Engineer: The target is a bacterial dCMP deaminase, with this sequence: MKRKSWDDYFLDIAEEVGTRSTCPRLHVGCVIVKDKHIVSTGYNGSIHGHDHCEDIGCLINDQGRCIRTLHAEENAVIHAERGLLREATAYITHEPCEKCAKTLAQAGIGRIVFRDAYPNKWNEVFLKDIEVVHLPKQ

The starting design is a 66-residue minibinder: GPLSFAEVFGFDDEFEEEDITAENFDEVFRRAVAYMLDNPGRFTSADMQAILDRFMAIDERLDAEQ

In silico complex, binder last:
Amino acid sequence: MKRKSWDDYFLDIAEEVGTRSTCPRLHVGCVIVKDKHIVSTGYNGSIHGHDHCEDIGCLINDQGRCIRTLHAEENAVIHAERGLLREATAYITHEPCEKCAKTLAQAGIGRIVFRDAYPNKWNEVFLKDIEVVHLPKQ
Amino acid sequence: GPLSFAEVFGFDDEFEEEDITAENFDEVFRRAVAYMLDNPGRFTSADMQAILDRFMAIDERLDAEQ
């Protein structure tokens, strides 16, 4: 068996979505899927009507985090039809931060699959009722 | 009728679904996804899903040939 699982292929789609990110520091993509149907996609980018980080630079807070852009997960949730998020799977190129973990949990996401770990202690709390799968690139 | 593979993926008209093998599946899939994302005005959500469904069927066919 040479081909990847469909979790891997949906993560590959999330990676391709992330290539559209205008953040010079990190490209993150998210694809939300329910019953093998893509519900929404998102990448980290400036809010609608604002300049992109690649054009005018990043806004970096004292913790080294970019605050100009919305995260891929946030954009994917915002663009989704509301009722389709319940028990869906979120495929994300990177482990969600604690804020995005709360957003995904509140949206009713039932499963999260991510490629690159970015540990934070709060995900154990906010994702306690969600299946979480770490599926690194081989 | 059903969408032709070349029409949907932007490949050469001579590339057919039967040309997808276990060896090239990953690359063809990646190219098709990239093409659709690079051409957002040309593909509806339903079109993208139909293409994804075609790849799922191809994957099943290749498994059956093993």

How does it sit on the target?

Analyst: All structures and binding effects here are computed estimates, untested by experiment. The binder uses its second and third helices. From helix 2, F25, F29, V33, A34 and L37 cover the target's R3 and a helical face made of W6, Y9, I13, E16 and V17, while binder D26 hydrogen-bonds to target Y9.

From helix 3, L52 and M56 rest against target W6 and F10, and binder Q49 hydrogen-bonds to the backbone of target K36 and I38. Farther along, binder D59 and D63 form salt bridges with target R3.

Engineer: What does the first step, Q49M in the binder, do?

Analyst: It is expected to hurt badly. Glutamine makes those backbone hydrogen bonds and leans on target H37, whereas the methionine variant has no reliable placement on the target. Methionine is similar in length but has no amide, so losing the bonds is the likely cause. The starting design remains the current lead.

Engineer: How about M48W, next door in helix 3?

Analyst: It scores about level with the current lead. Methionine only grazes target I38, and the larger tryptophan settles against it. Binder A34 and L37 also pick up contacts with target R20. The added contact brings no clear predicted benefit, so M48 stays.

Engineer: I'd like to take the substitutions one step at a time.

Analyst: Then each is compared with the current lead, and only those that improve on it are carried forward.

Engineer: Where does that leave binder position 49 after Q49M?

Analyst: It keeps its glutamine.

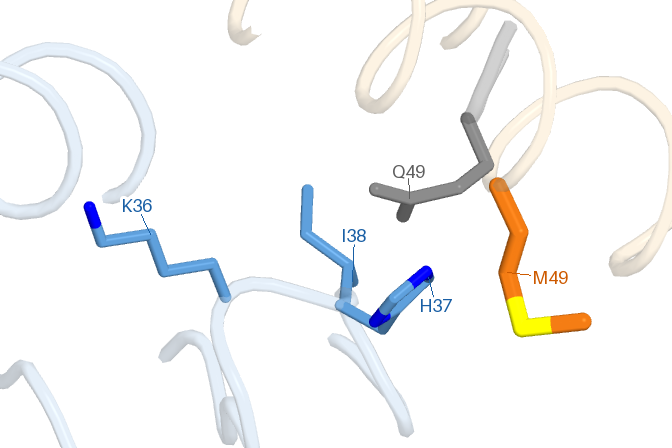
Q49M is shown with the old side chain in gray, the new one in orange, and target K36, H37 and I38 in blue. Dashes in these pictures mark polar contacts in a single prediction; the description keeps to bonds found in a majority of the models.

Engineer: And position 48 after M48W?

Analyst: It keeps its methionine, though it appears to have room for more.

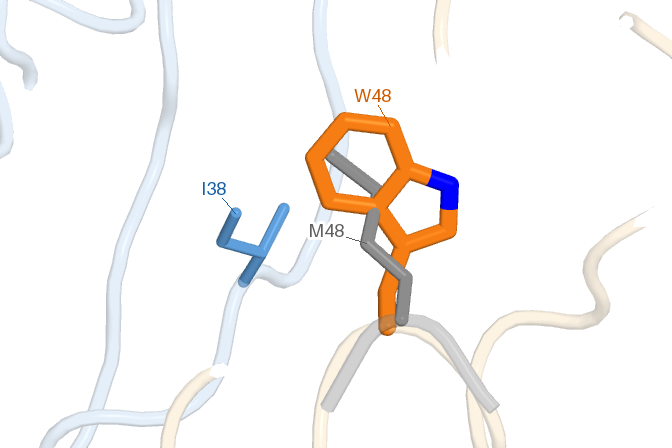
M48W is shown beside target I38.

Engineer: What happens with D38A and F55I together?

Analyst: The pair underperforms heavily in silico. Binder D38 in helix 2 only brushes target R20, as F55 in helix 3 does target W6, yet the variant cannot be placed with confidence. Such light contacts don't explain the loss, and neither substitution is isolated. Both are dropped.

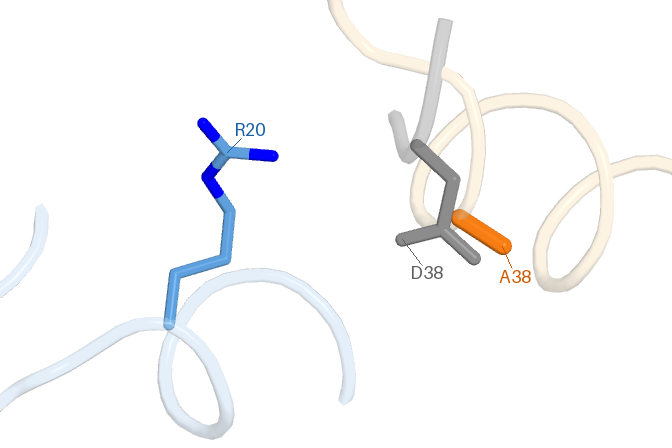
D38A is shown near target R20.

Engineer: And F29V with D38Y, both in helix 2?

Analyst: That step comes out far behind in the prediction. Binder F29 lies against target W6, Y9 and I13, a broad hydrophobic patch that a small valine probably cannot cover. No dependable complex emerges, however, and replacing the aspartate near target R20 may contribute too. Neither is kept.

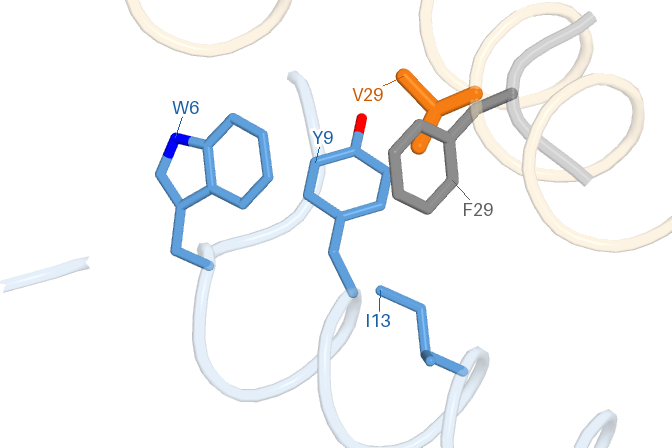
F29V is shown with target W6, Y9 and I13.

Engineer: How does L37E fare alongside F55Y?

Analyst: Together they are expected to reduce affinity sharply. Binder L37 sits against target E16 and V17, so glutamate would put a negative charge beside both an acid and a nonpolar side chain. That is a plausible cause, but the variant's position is uncertain, and the added hydroxyl at binder position 55 could also matter. The current lead stands.

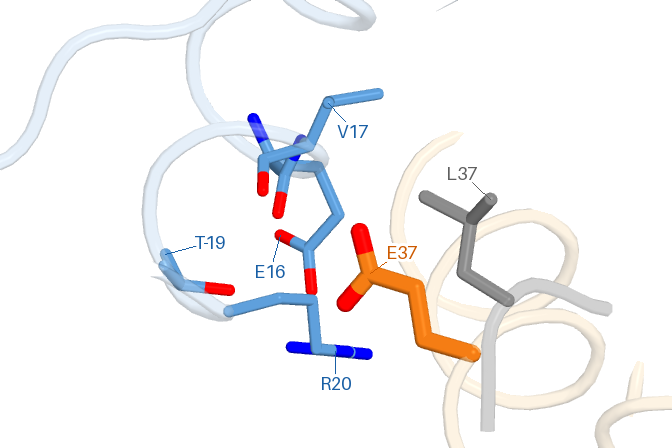
L37E is laid onto the earlier design's pose, with target E16, V17, T19 and R20.

Engineer: What about Q49E?

Analyst: It scores far below the current lead and is set aside, with no trustworthy binding arrangement. Glutamate keeps glutamine's shape, but its charged side chain cannot donate a hydrogen bond. Taken with Q49M, this suggests that the target backbone around K36 and I38 calls for a neutral hydrogen-bond donor.

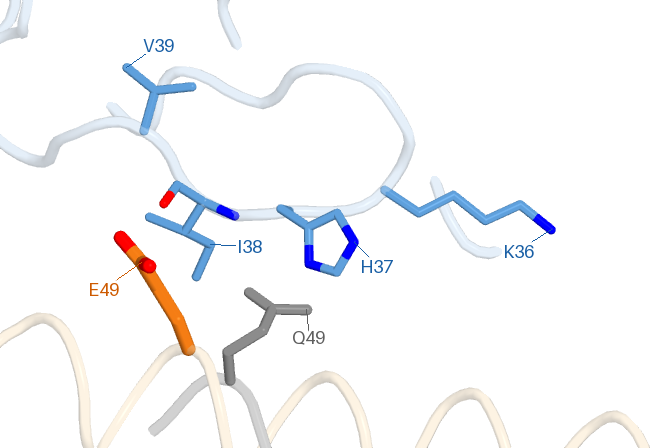
Q49E is shown with target K36, H37, I38 and V39.

Engineer: What does S45L do in helix 3?

Analyst: It outperforms the starting design by a wide margin in silico. Serine has no lasting contact with the target, while leucine reaches I38 on a target strand. It probably extends the hydrophobic interface, and leucine also tends to favor a helix. This variant becomes the current lead.

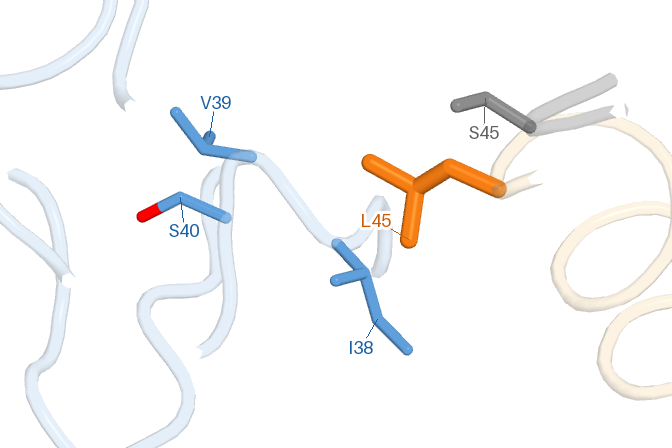
S45L is shown beside target I38, V39 and S40.

Engineer: How do F25E and L45A compare with that?

Analyst: They are expected to hurt severely, and the binder no longer finds a convincing position. In the current lead, binder F25 lies against target R3 and Y9, and binder L45 against target I38. Both substitutions remove hydrophobic surface, so either or both could be responsible. F25 and L45 stay.

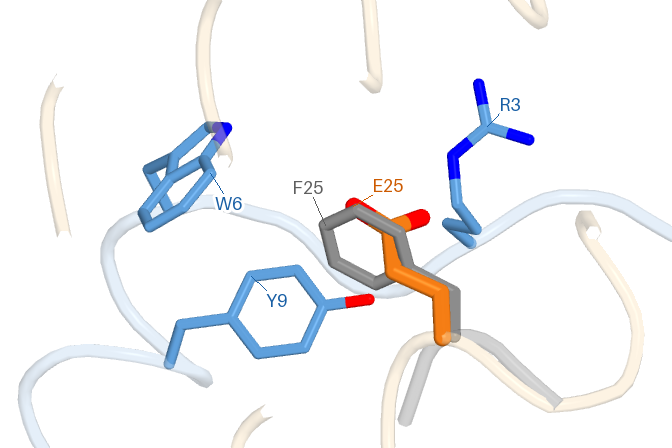
F25E is laid onto the earlier design's pose, with target R3, W6 and Y9.

Engineer: And A34S combined with F55W?

Analyst: The prediction puts it far behind, so neither is adopted. Binder A34 and F55 only skim target E16 and W6, respectively, and the variant has no reliable contacts to compare. Every step that alters F55 fares poorly, which could reflect a role in the binder's own fold, but each includes a second substitution.

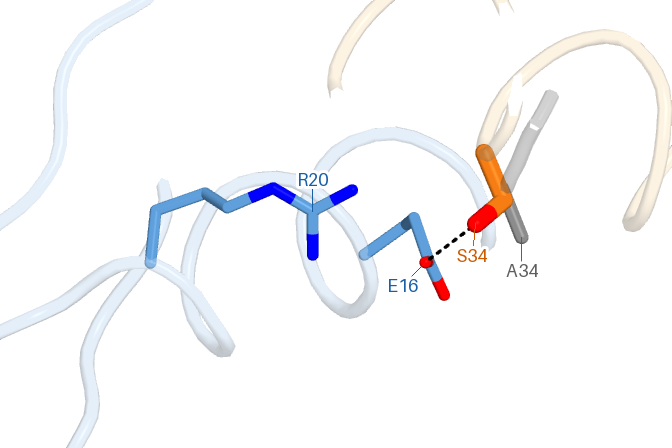
A34S is shown with target E16 and R20.

Engineer: What comes of Q49N?

Analyst: It is expected to enhance affinity and joins the current lead. Asparagine keeps the hydrogen bond to the backbone of target I38, gives up the one to K36, and nestles against H37 and I38. Elsewhere, binder D53 gains a hydrogen bond to target H37, binder L45 reaches target V39, and binder A34 closes on target E16. The shorter side chain may let the surfaces fit more closely while retaining the amide that methionine and glutamate lack.

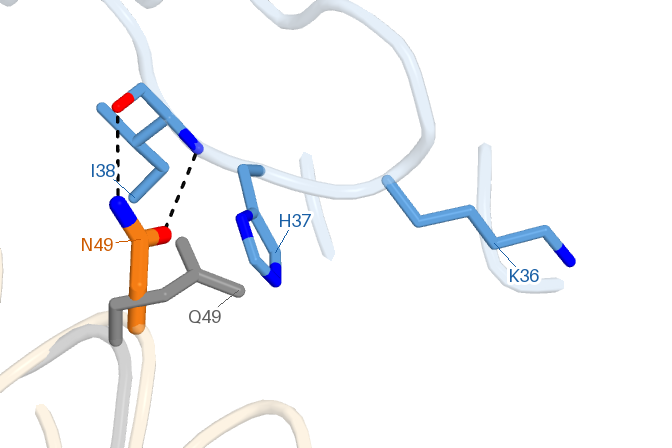
Q49N is shown with target K36, H37 and I38.

Engineer: How does F11D do?

Analyst: Predicted binding is essentially unchanged. This binder loop position makes no persistent target contact as either phenylalanine or aspartate, which may be why such different chemistry is tolerated. F11 stays.

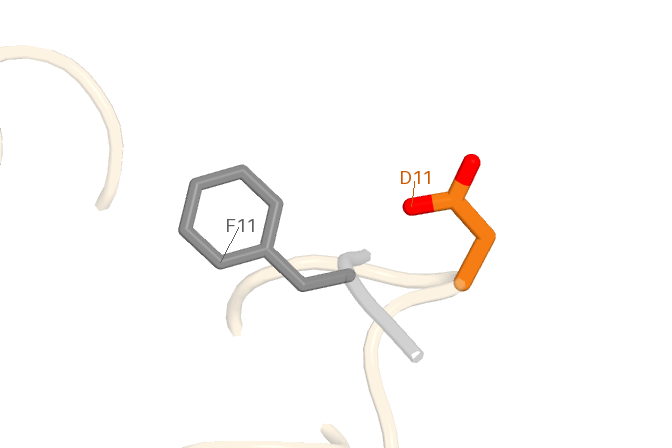
F11D is shown with the old binder laid onto the new pose and no target residue close enough to draw.

Engineer: And E14G?

Analyst: It roughly ties with the current lead in silico and is not kept. Neither glutamate nor glycine engages the target from this binder loop position. Binder D53 loses its packing against target H37, at no evident cost.

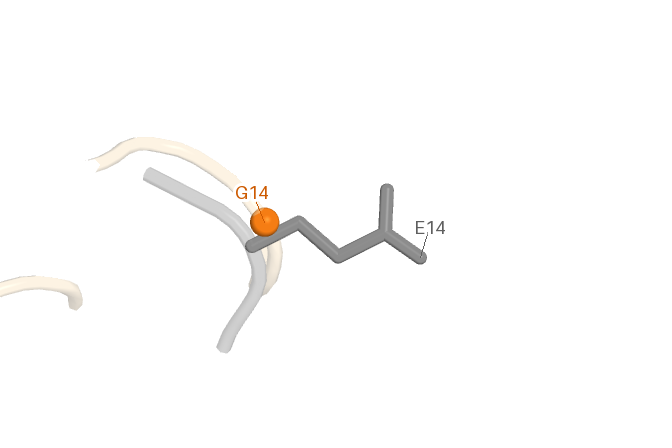
E14G is shown with no target residue close enough to draw.

Engineer: What is the effect of D53Y in helix 3?

Analyst: It is expected neither to help nor to hurt much. Like aspartate, tyrosine touches and hydrogen-bonds to target H37, and it also reaches K36. Binder N49 gains a hydrogen bond to target H37, but binder L45 loses target V39. These shifts may offset one another, and D53 is retained.

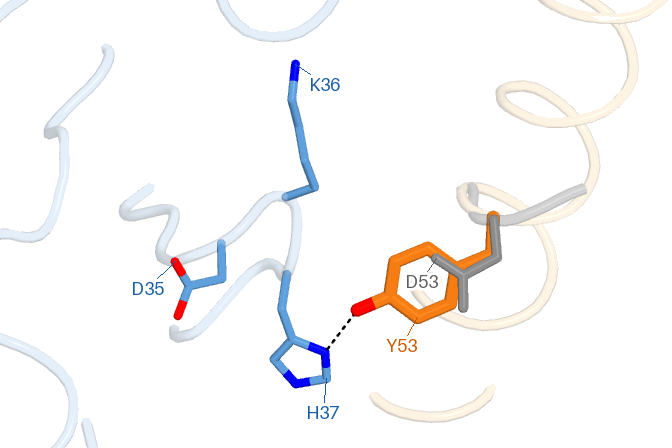
D53Y is shown with target D35, K36 and H37.

Engineer: How about L45Y?

Analyst: It scores about the same as the current lead. Leucine covers target I38 and V39, and tyrosine adds target S40 and a hydrogen bond to the T41 backbone. The backbone of binder A34 also bonds to target R20, while binder D53 stops packing against target H37. Covering the strand with a large side chain seems to supply most of the benefit, and leucine stays.

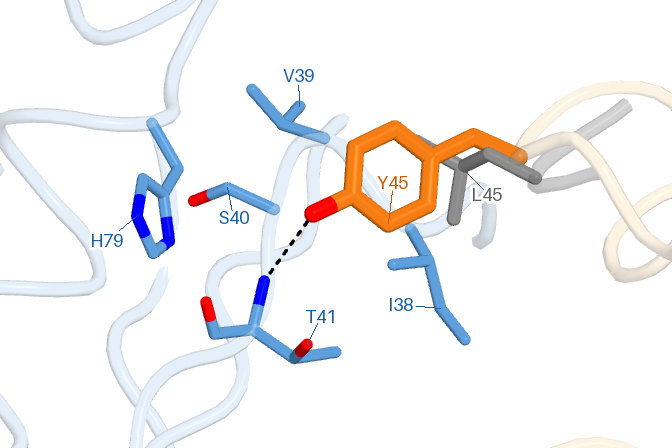
L45Y is shown with target I38, V39, S40, T41 and H79.

Engineer: What do F9L and G41E do together?

Analyst: They come out ahead in the prediction, and both enter the current lead. Binder position 9 is in helix 1 and position 41 is in a loop, and neither holds a target contact before or after. The contacts don't explain the gain, and neither substitution can be credited alone.

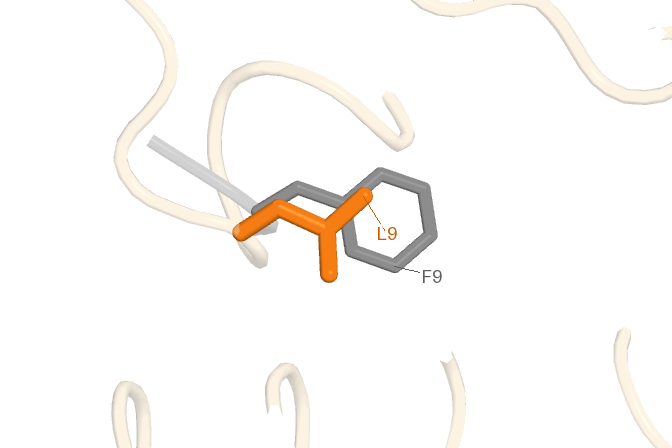
F9L is shown with no target residue near enough to include.

Engineer: And P40E with A50E?

Analyst: Expected affinity hardly moves. Proline in the binder's loop only brushes target R20, whereas glutamate forms a salt bridge with it. Binder position 50 in helix 3 stays out of steady contact, and binder L52 loses its contact with target I13. A salt bridge exposed to water often adds little, which may apply here. Neither substitution is carried forward.

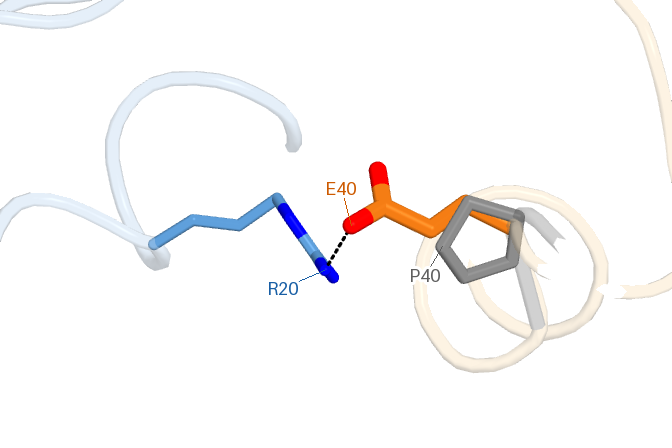
P40E is shown beside target R20.

Engineer: Which design ranks best overall?

Analyst: The one carrying F9L, G41E, S45L and Q49N, which scores far above the start and has a confidently predicted interface. Its sequence is: GPLSFAEVLGFDDEFEEEDITAENFDEVFRRAVAYMLDNPERFTLADMNAILDRFMAIDERLDAEQ

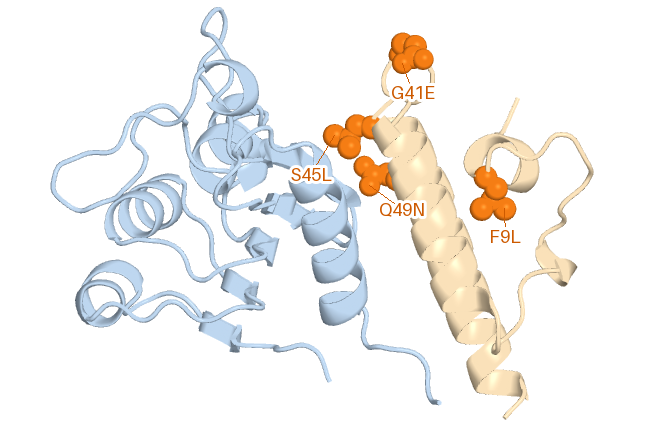
The whole final complex is shown with the target in pale blue, the binder in pale orange, and the side chains that differ from the start as orange spheres.

Engineer: So what does this target want from a binder?

Analyst: The predictions favor a hydrophobic face over the target's W6, Y9, F10, I13 and V17, supplied by aromatic F25 and F29 and nonpolar V33, L37, L52 and M56. Around it, binder D26 bonds to target Y9, and binder D59 and D63 pair with target R3, though no step varies those acids.

The clearest preferences lie along the target strand from H37 to V39. Binder position 45 does well with a large side chain, leucine or tyrosine, over target I38 and V39. Binder position 49 favors a neutral amide that bonds to the target backbone, with asparagine ahead of glutamine.

The predictions argue against methionine or glutamate at 49. Less directly, since the evidence comes from paired substitutions, they argue against shrinking F29, putting an acid at 25 or 37, or replacing F55. Extra bulk at binder positions 48 and 53 is tolerated, but brings no clear predicted gain.